Biochemist: The antibody Fv covers a surface of loops and short helical stretches on a bacterial PAC domain-containing protein.

The target is: MLFDKMSADMVKALIETIPAEITVIDANDEVVGWNKHETRVFRRPMTAMGMNFRQCHPQKSLDLVERLVGELKAGTRDKATFWIDLEVVKGEPKHKMLIEFYALRDDKGNYLGCLEFTQDVQEIRELQGQRRLMD

The starting Fv is: VH: QVQLKQSGAELVRPGASVKLSCKASGYTFTYYFLNWLKKRPGQGLEWIARINPENGRVYYNENFKDKATLTAEKSSSNVYMQLSSLTSEDSAVYFCARLTFGANPFGAFTEDVWGTGTTVTVSS VL: DIVMTQSQKFMSTSGGDRVSITCKTSQNVFYYVAWFQQKPGQSPKLLIYSADNRATGVSDRFTGSGSGTEFIFTISYAQSEDLADYFCHQYYVIPETFGAGTKLELK

Backbone model:
Amino acid sequence: MLFDKMSADMVKALIETIPAEITVIDANDEVVGWNKHETRVFRRPMTAMGMNFRQCHPQKSLDLVERLVGELKAGTRDKATFWIDLEVVKGEPKHKMLIEFYALRDDKGNYLGCLEFTQDVQEIRELQGQRRLMD
Amino acid sequence: QVQLKQSGAELVRPGASVKLSCKASGYTFTYYFLNWLKKRPGQGLEWIARINPENGRVYYNENFKDKATLTAEKSSSNVYMQLSSLTSEDSAVYFCARLTFGANPFGAFTEDVWGTGTTVTVSS
Amino acid sequence: DIVMTQSQKFMSTSGGDRVSITCKTSQNVFYYVAWFQQKPGQSPKLLIYSADNRATGVSDRFTGSGSGTEFIFTISYAQSEDLADYFCHQYYVIPETFGAGTKLELK
Repeated sequence: MLFDKMSADMVKALIETIPAEITVIDANDEVVGWNKHETRVFRRPMTAMGMNFRQCHPQKSLDLVERLVGELKAGTRDKATFWIDLEVVKGEPKHKMLIEFYALRDDKGNYLGCLEFTQDVQEIRELQGQRRLMD
Repeated sequence: QVQLKQSGAELVRPGASVKLSCKASGYTFTYYFLNWLKKRPGQGLEWIARINPENGRVYYNENFKDKATLTAEKSSSNVYMQLSSLTSEDSAVYFCARLTFGANPFGAFTEDVWGTGTTVTVSS
Repeated sequence: DIVMTQSQKFMSTSGGDRVSITCKTSQNVFYYVAWFQQKPGQSPKLLIYSADNRATGVSDRFTGSGSGTEFIFTISYAQSEDLADYFCHQYYVIPETFGAGTKLELK
């Protein structure tokens, strides 16, 4: 309803413009898409398309990933949030990276998959005062 | 320890088929895609196909689509490749290889563990 | 298919010298290039992935650099144990493709 007037090109541009790195995982735990392919910090080769989501994480984190996916599918969790310090540019101070997972559900509440949503929040953490539009 | 153990050398006649095996151990078999690759002397490696052992889905190189058939057997942690209608061009060393377990953010899906190789010789 | 070109088929070393091998790609592969070492009768061994990351347990004498369509693999002080074939590999798109290799020989 709210999106009925958006063309496929408009939806693509919206997703590409969002100031976050988006990865979409389907109900079979497979990677089905991402934005910002050429500019994202957490780069993905095209061979990542269709890969199992578990292969996109270190083996040492796998028990946590299994718990997260299970809870999202069961409906006992709708999101998870964590953050890391990452060297985005070699030799420069690390940036705080906020990483979130969201369950994607249809209007009936059925699990469609998972959204991975990642933001570089370093500059946001350092904001001071107020800045008016166009200043 | 992570290992990929391949079946022994094969000497076969033109027109025959051969089935090569790759046994995985030391890791969770269904979590990693496996590639099969061909090596002939003086040539670069050729990627044949890869298989998702979780669901049996295979992605073939178009040049090998009518030559190779991959299957996986979860119960024994084996991947198989059948080569059909063999010719002298199929004489090579064949490798299975595991794609890396990607570490976010630097995850890479390249071959980190290789099998020992299986030599196939098609006699003229 | 993305063509991986290693123009040097052979390279010679007297030991202790710096050896560099270039790999050019026919299309942009960003940084999704790996370098492998293969000794006669052995399986390939991963040395470098993502253009410049050393695989676990690989000596820091081995380095990689480049992005896009040109990649360089360097051995800072070549040793007798480094005599092998070296080949580049792109894993950006399927089919994955490989260079024909460069054989490092003792002079």

Numbering runs sequentially along each chain, with HC and LC marking the binder's heavy and light chains. What does this surface offer?

Structural biologist: Target P45, M46, A48 and M51 form a nonpolar patch, with basic R43 and R44 just before it and acidic E30 elsewhere in the site. Every structure and outcome we discuss is computed, and none reflects a measured affinity.

Biochemist: Each mutant faces the incumbent, the best design so far. LC Y32 lies against target R44 and P45 and hydrogen-bonds to the R44 backbone. What does LC Y32R do?

Structural biologist: It is predicted to impair binding. No reliable pose emerges, but trading a ring for a positive charge beside two target arginines probably costs packing and adds repulsion.

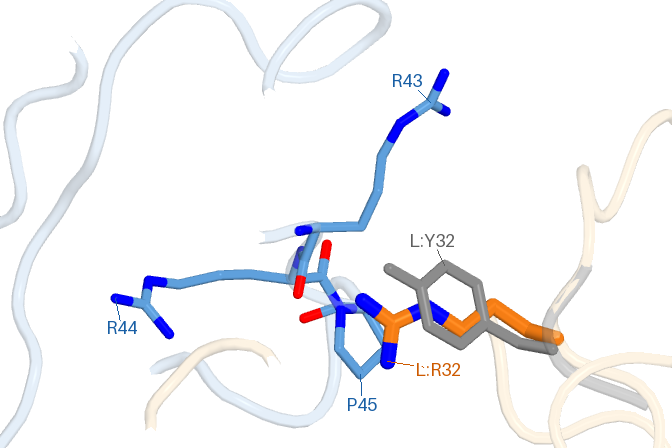
LC Y32R overlaid on the incumbent's pose, with the old side chain gray, the new one orange, and target R43, R44 and P45 blue. In every panel, a dashed line is a polar contact in that particular model; a bond that most other predictions lack is treated as absent in the text.

Biochemist: HC R50 hydrogen-bonds to the backbone of target T47. What about HC R50T?

Structural biologist: That is computed to be unfavorable, and the pose is uncertain. Threonine is presumably too short to reach that backbone.

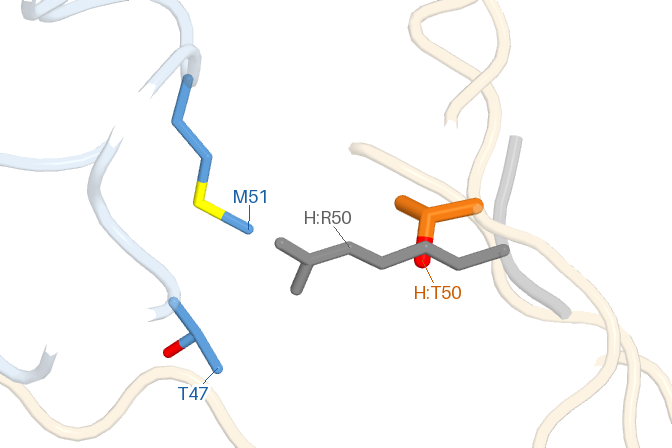
HC R50T with target T47 and M51.

Biochemist: LC Y91 bonds to target T47 through its own backbone. And LC Y91S?

Structural biologist: Predicted binding is impaired, with no dependable structure. Serine could keep a backbone bond, so that contact doesn't explain it; perhaps the ring supports the loop.

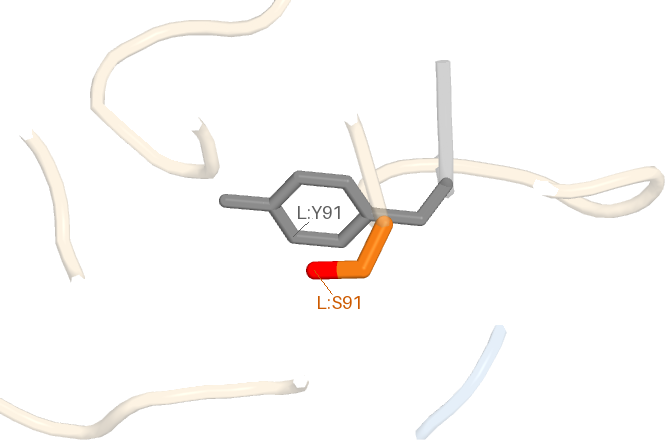
The site of LC Y91S.

Biochemist: LC Y92 touches target H37, P45 and M46, hydrogen-bonds to H37, and pairs backbones with M46 and T47. How does LC Y92E fare?

Structural biologist: It is predicted to improve binding and becomes the incumbent. Glutamate keeps the H37 bond and M46 pairing, and adds a bond to the M46 backbone. HC R50 gains the target M49 backbone and LC I94 meets target T47, while LC V93 leaves M46. Hydrogen bonding seems to matter more here than a ring.

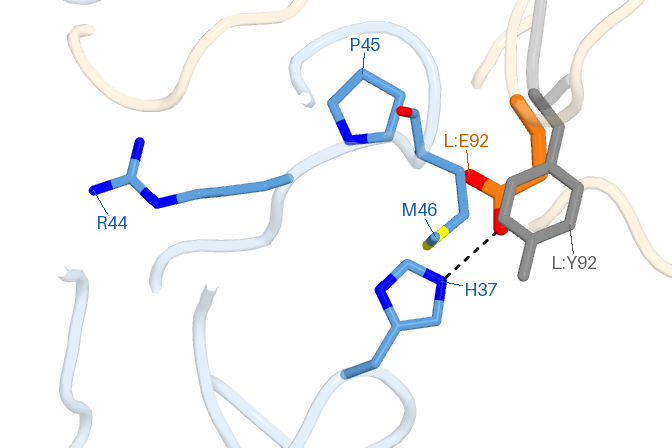
LC Y92E with target H37, R44, P45 and M46.

Biochemist: LC F30 now rests on target E38 and R43. What happens with LC F30L?

Structural biologist: The substitution is computed to be unfavorable. Its contacts are unresolved, but a flat ring may cover those long side chains better than branched leucine.

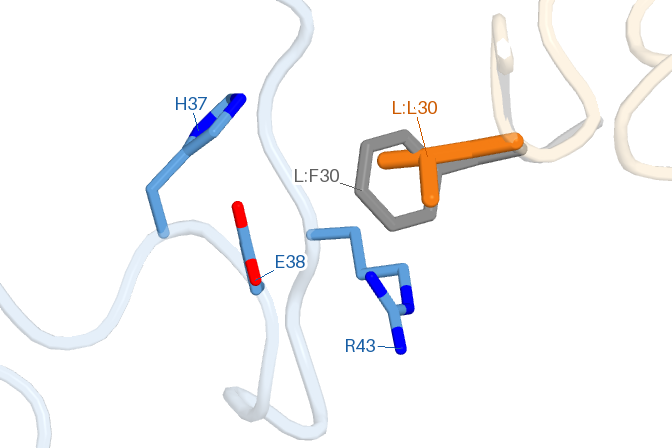
LC F30L overlaid on the incumbent's pose, with target H37, E38 and R43.

Biochemist: HC F109, in the third heavy-chain loop, contacts target A48, M51, Q55 and C56. And HC F109D?

Structural biologist: Predicted binding is about the same, so the incumbent stays. Aspartate makes no lasting contact, and the pose shifts: HC F101 moves from target Q59 and L62 onto A48 and M51, which may compensate.

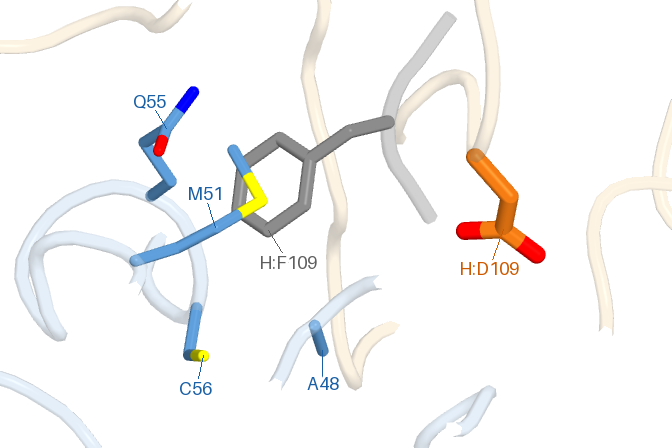
HC F109D with target A48, M51, Q55 and C56.

Biochemist: What about HC P105Q with LC F30T? The proline has no consistent partner in this incumbent, while the phenylalanine covers target E38 and R43.

Structural biologist: Together they are predicted to impair binding severely, leaving no trustworthy pose. Losing the ring or the proline's rigidity could be responsible, and I can't separate them.

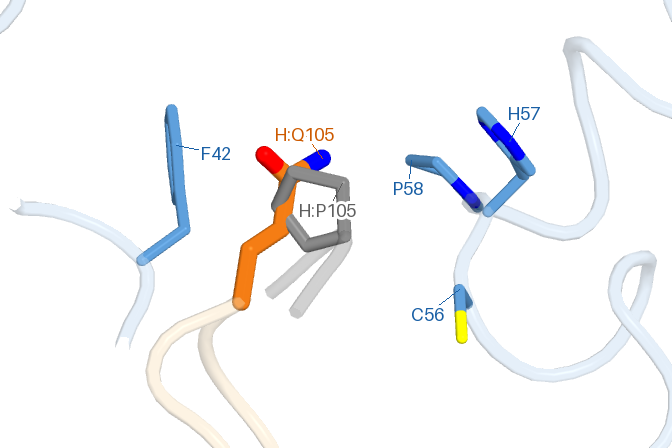
HC P105Q with target F42, C56, H57 and P58.

Biochemist: Back to HC F109, on target A48, M51, Q55 and C56. What does HC F109W give?

Structural biologist: Little computed change, and it isn't kept. Tryptophan touches target T47, A48 and M51, while HC F101 picks up C56 and loses L62. It looks like an even exchange.

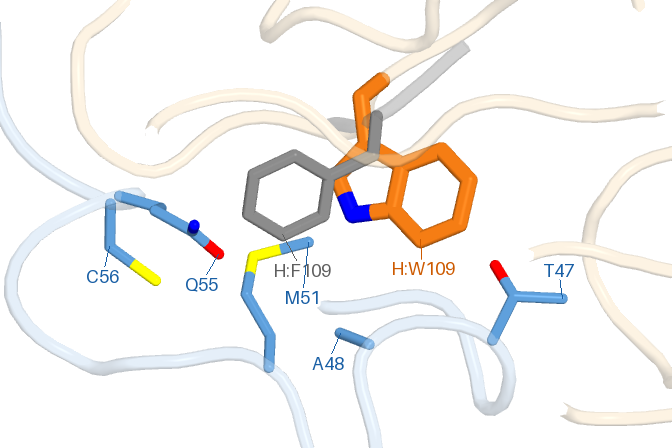
HC F109W with target T47, A48, M51, Q55 and C56.

Biochemist: LC Y32 currently lies along target R43, R44 and P45, bonding to both arginine backbones. And LC Y32K?

Structural biologist: It is computed to be strongly unfavorable, with no clear placement. As with arginine, I suspect lost ring packing and a positive charge facing a positive loop.

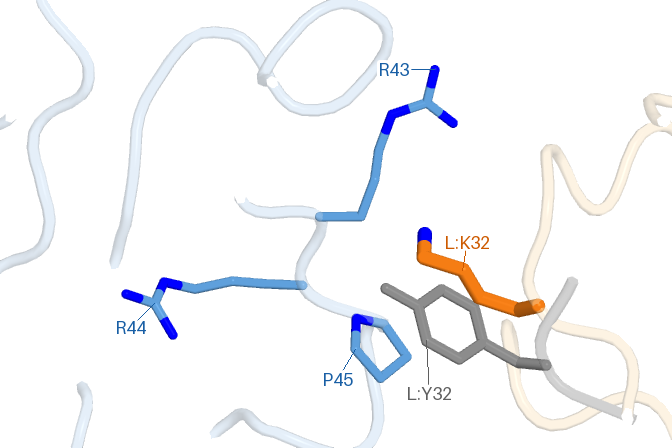
LC Y32K with target R43, R44 and P45.

Biochemist: Its neighbor LC Y31 leans on target R43. How does LC Y31E do?

Structural biologist: This mutant is computed to be favorable and takes over as incumbent. Glutamate still lies against R43 and adds a salt bridge, so complementary charge is the likely reason.

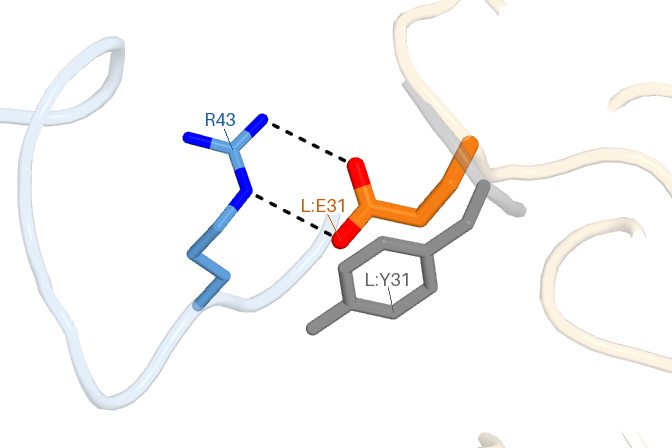
LC Y31E with target R43.

Biochemist: HC N55 hydrogen-bonds to target E30. HC L99 touches target M51 and bonds to Q55 through its own backbone. What about HC N55R with HC L99T?

Structural biologist: The pair is predicted to improve binding, and both join the incumbent. HC R55 contacts target N28 and forms a salt bridge with E30, while HC R57 loses its own. HC T99 only grazes target Q55. The new bridge may help, but neither substitution appears alone, so the credit stays unassigned.

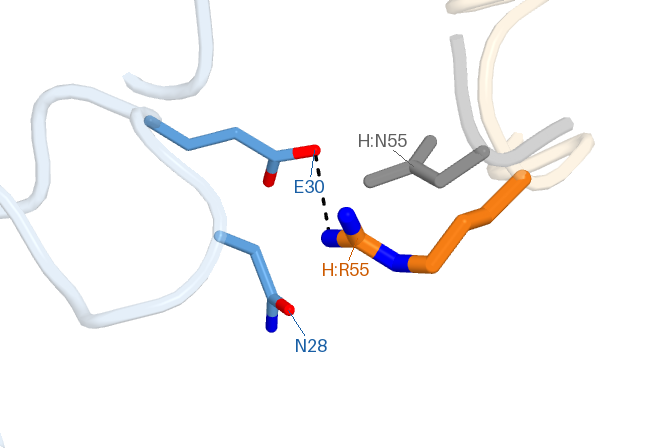
HC N55R with target N28 and E30.

Biochemist: HC F33 covers target G50 and M51. What follows from HC F33L?

Structural biologist: A large impairment in predicted binding. Leucine keeps M51 but loses G50, and LC F30 comes away from target H37 and E38. Glycine leaves the backbone exposed, which a broad ring probably covers better.

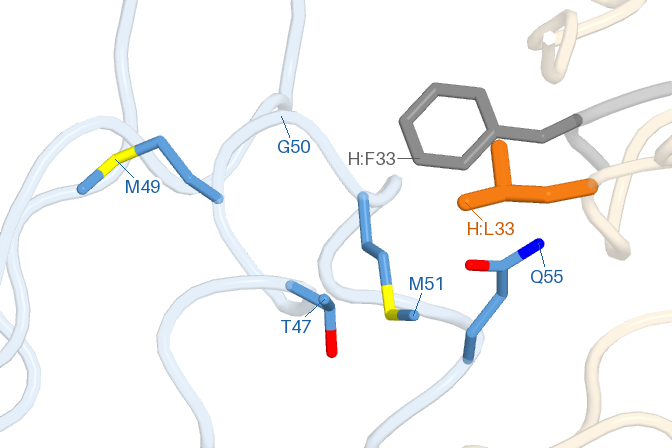
HC F33L with target T47, M49, G50, M51 and Q55.

Biochemist: HC N104 bonds to the target R43 backbone, and LC I94 just brushes target T47. And HC N104D with LC I94L?

Structural biologist: They are computed to be about neutral and aren't kept. Aspartate loses the backbone bond, leucine settles against T47, and HC R57 regains its bridge to target E30. Gains and losses may cancel.

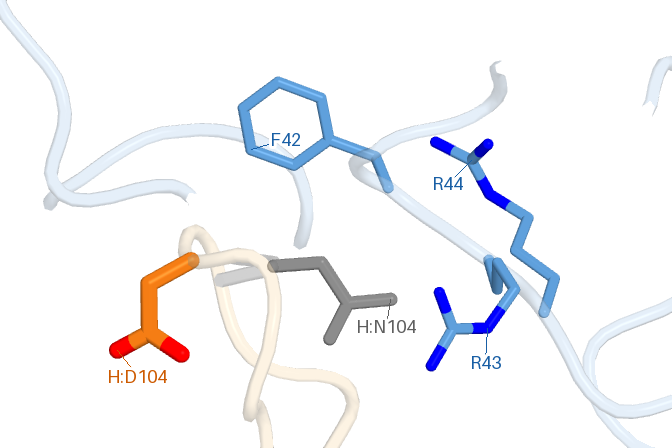
HC N104D with target F42, R43 and R44.

Biochemist: LC Y32 sits on target R44 and P45, bonded to the R44 backbone. What does LC Y32F do?

Structural biologist: Predicted binding hardly moves, and tyrosine stays. Phenylalanine contacts target R43, R44 and P45 without the hydrogen bond. Given the arginine and lysine mutants, the uncharged ring seems to matter more than the hydroxyl.

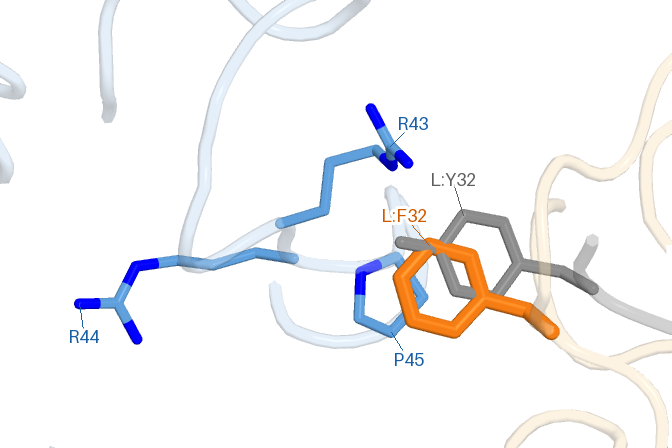
LC Y32F with target R43, R44 and P45.

Biochemist: In this incumbent, HC F109 has no persistent target contact. How does HC F109W fare here?

Structural biologist: It is computed to make little difference, so the incumbent stands. Tryptophan reaches target R44, P45, A48 and M51, but HC F101 already covers most of those, so the additions may be redundant.

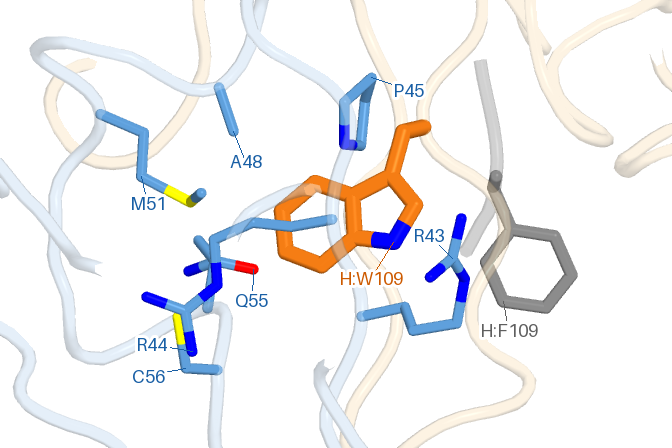
HC F109W with target residues including R44, P45, A48 and M51.

Biochemist: And HC F33L combined with HC F109W, changing both the ring on target G50 and M51 and the unengaged one?

Structural biologist: That is predicted to impair binding greatly. Leucine holds only M51, while tryptophan again reaches target R44, P45, A48 and M51. The single mutants point to HC F33L as the cause, with no rescue from tryptophan.

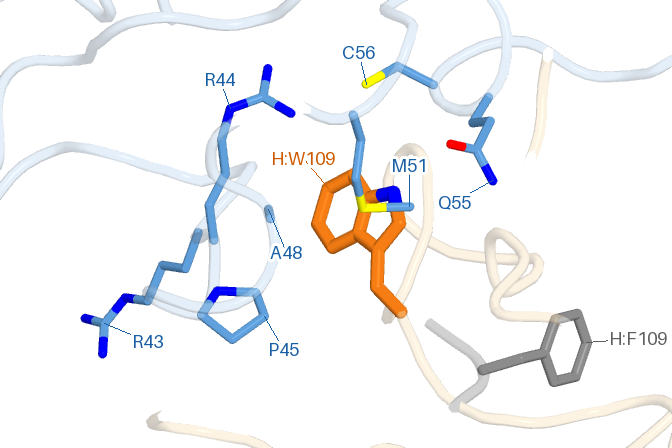
HC F109W in the double mutant, with target residues including R44, P45, A48 and M51.

Biochemist: Which design comes out best overall?

Structural biologist: The incumbent carrying LC Y92E, LC Y31E, HC N55R and HC L99T. It is predicted to bind far better than the start, with a confidently modelled interface.

Its sequence is: VH: QVQLKQSGAELVRPGASVKLSCKASGYTFTYYFLNWLKKRPGQGLEWIARINPERGRVYYNENFKDKATLTAEKSSSNVYMQLSSLTSEDSAVYFCARTTFGANPFGAFTEDVWGTGTTVTVSS VL: DIVMTQSQKFMSTSGGDRVSITCKTSQNVFEYVAWFQQKPGQSPKLLIYSADNRATGVSDRFTGSGSGTEFIFTISYAQSEDLADYFCHQYEVIPETFGAGTKLELK

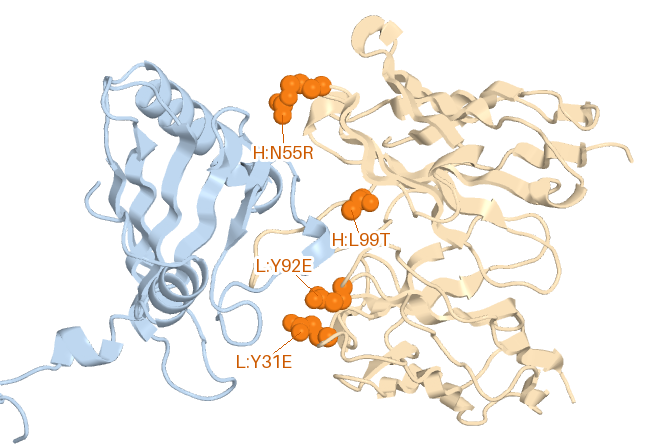
The final complex, with the target pale blue, the binder pale orange, and side chains that differ from the start as orange spheres.

Biochemist: So what does this target want from a binder?

Structural biologist: The predictions favor aromatic rings at HC 33 over target G50 and M51, at LC 32 along target R44 and P45, and at LC 30 beside target H37 and E38. They also favor keeping LC Y91 and the long HC R50, which both bond to target T47.

Around these, they favor matched polar partners: glutamate at LC 31 for target R43, glutamate at LC 92 for target H37 and the M46 backbone, and arginine at HC 55 for target E30, at least alongside HC T99. HC 109 tolerates very different side chains, and extra contacts there bring no predicted gain. The changes to avoid are a positive charge at LC 32, a short side chain at HC 50, and smaller nonaromatic replacements at HC 33, LC 30 or LC 91.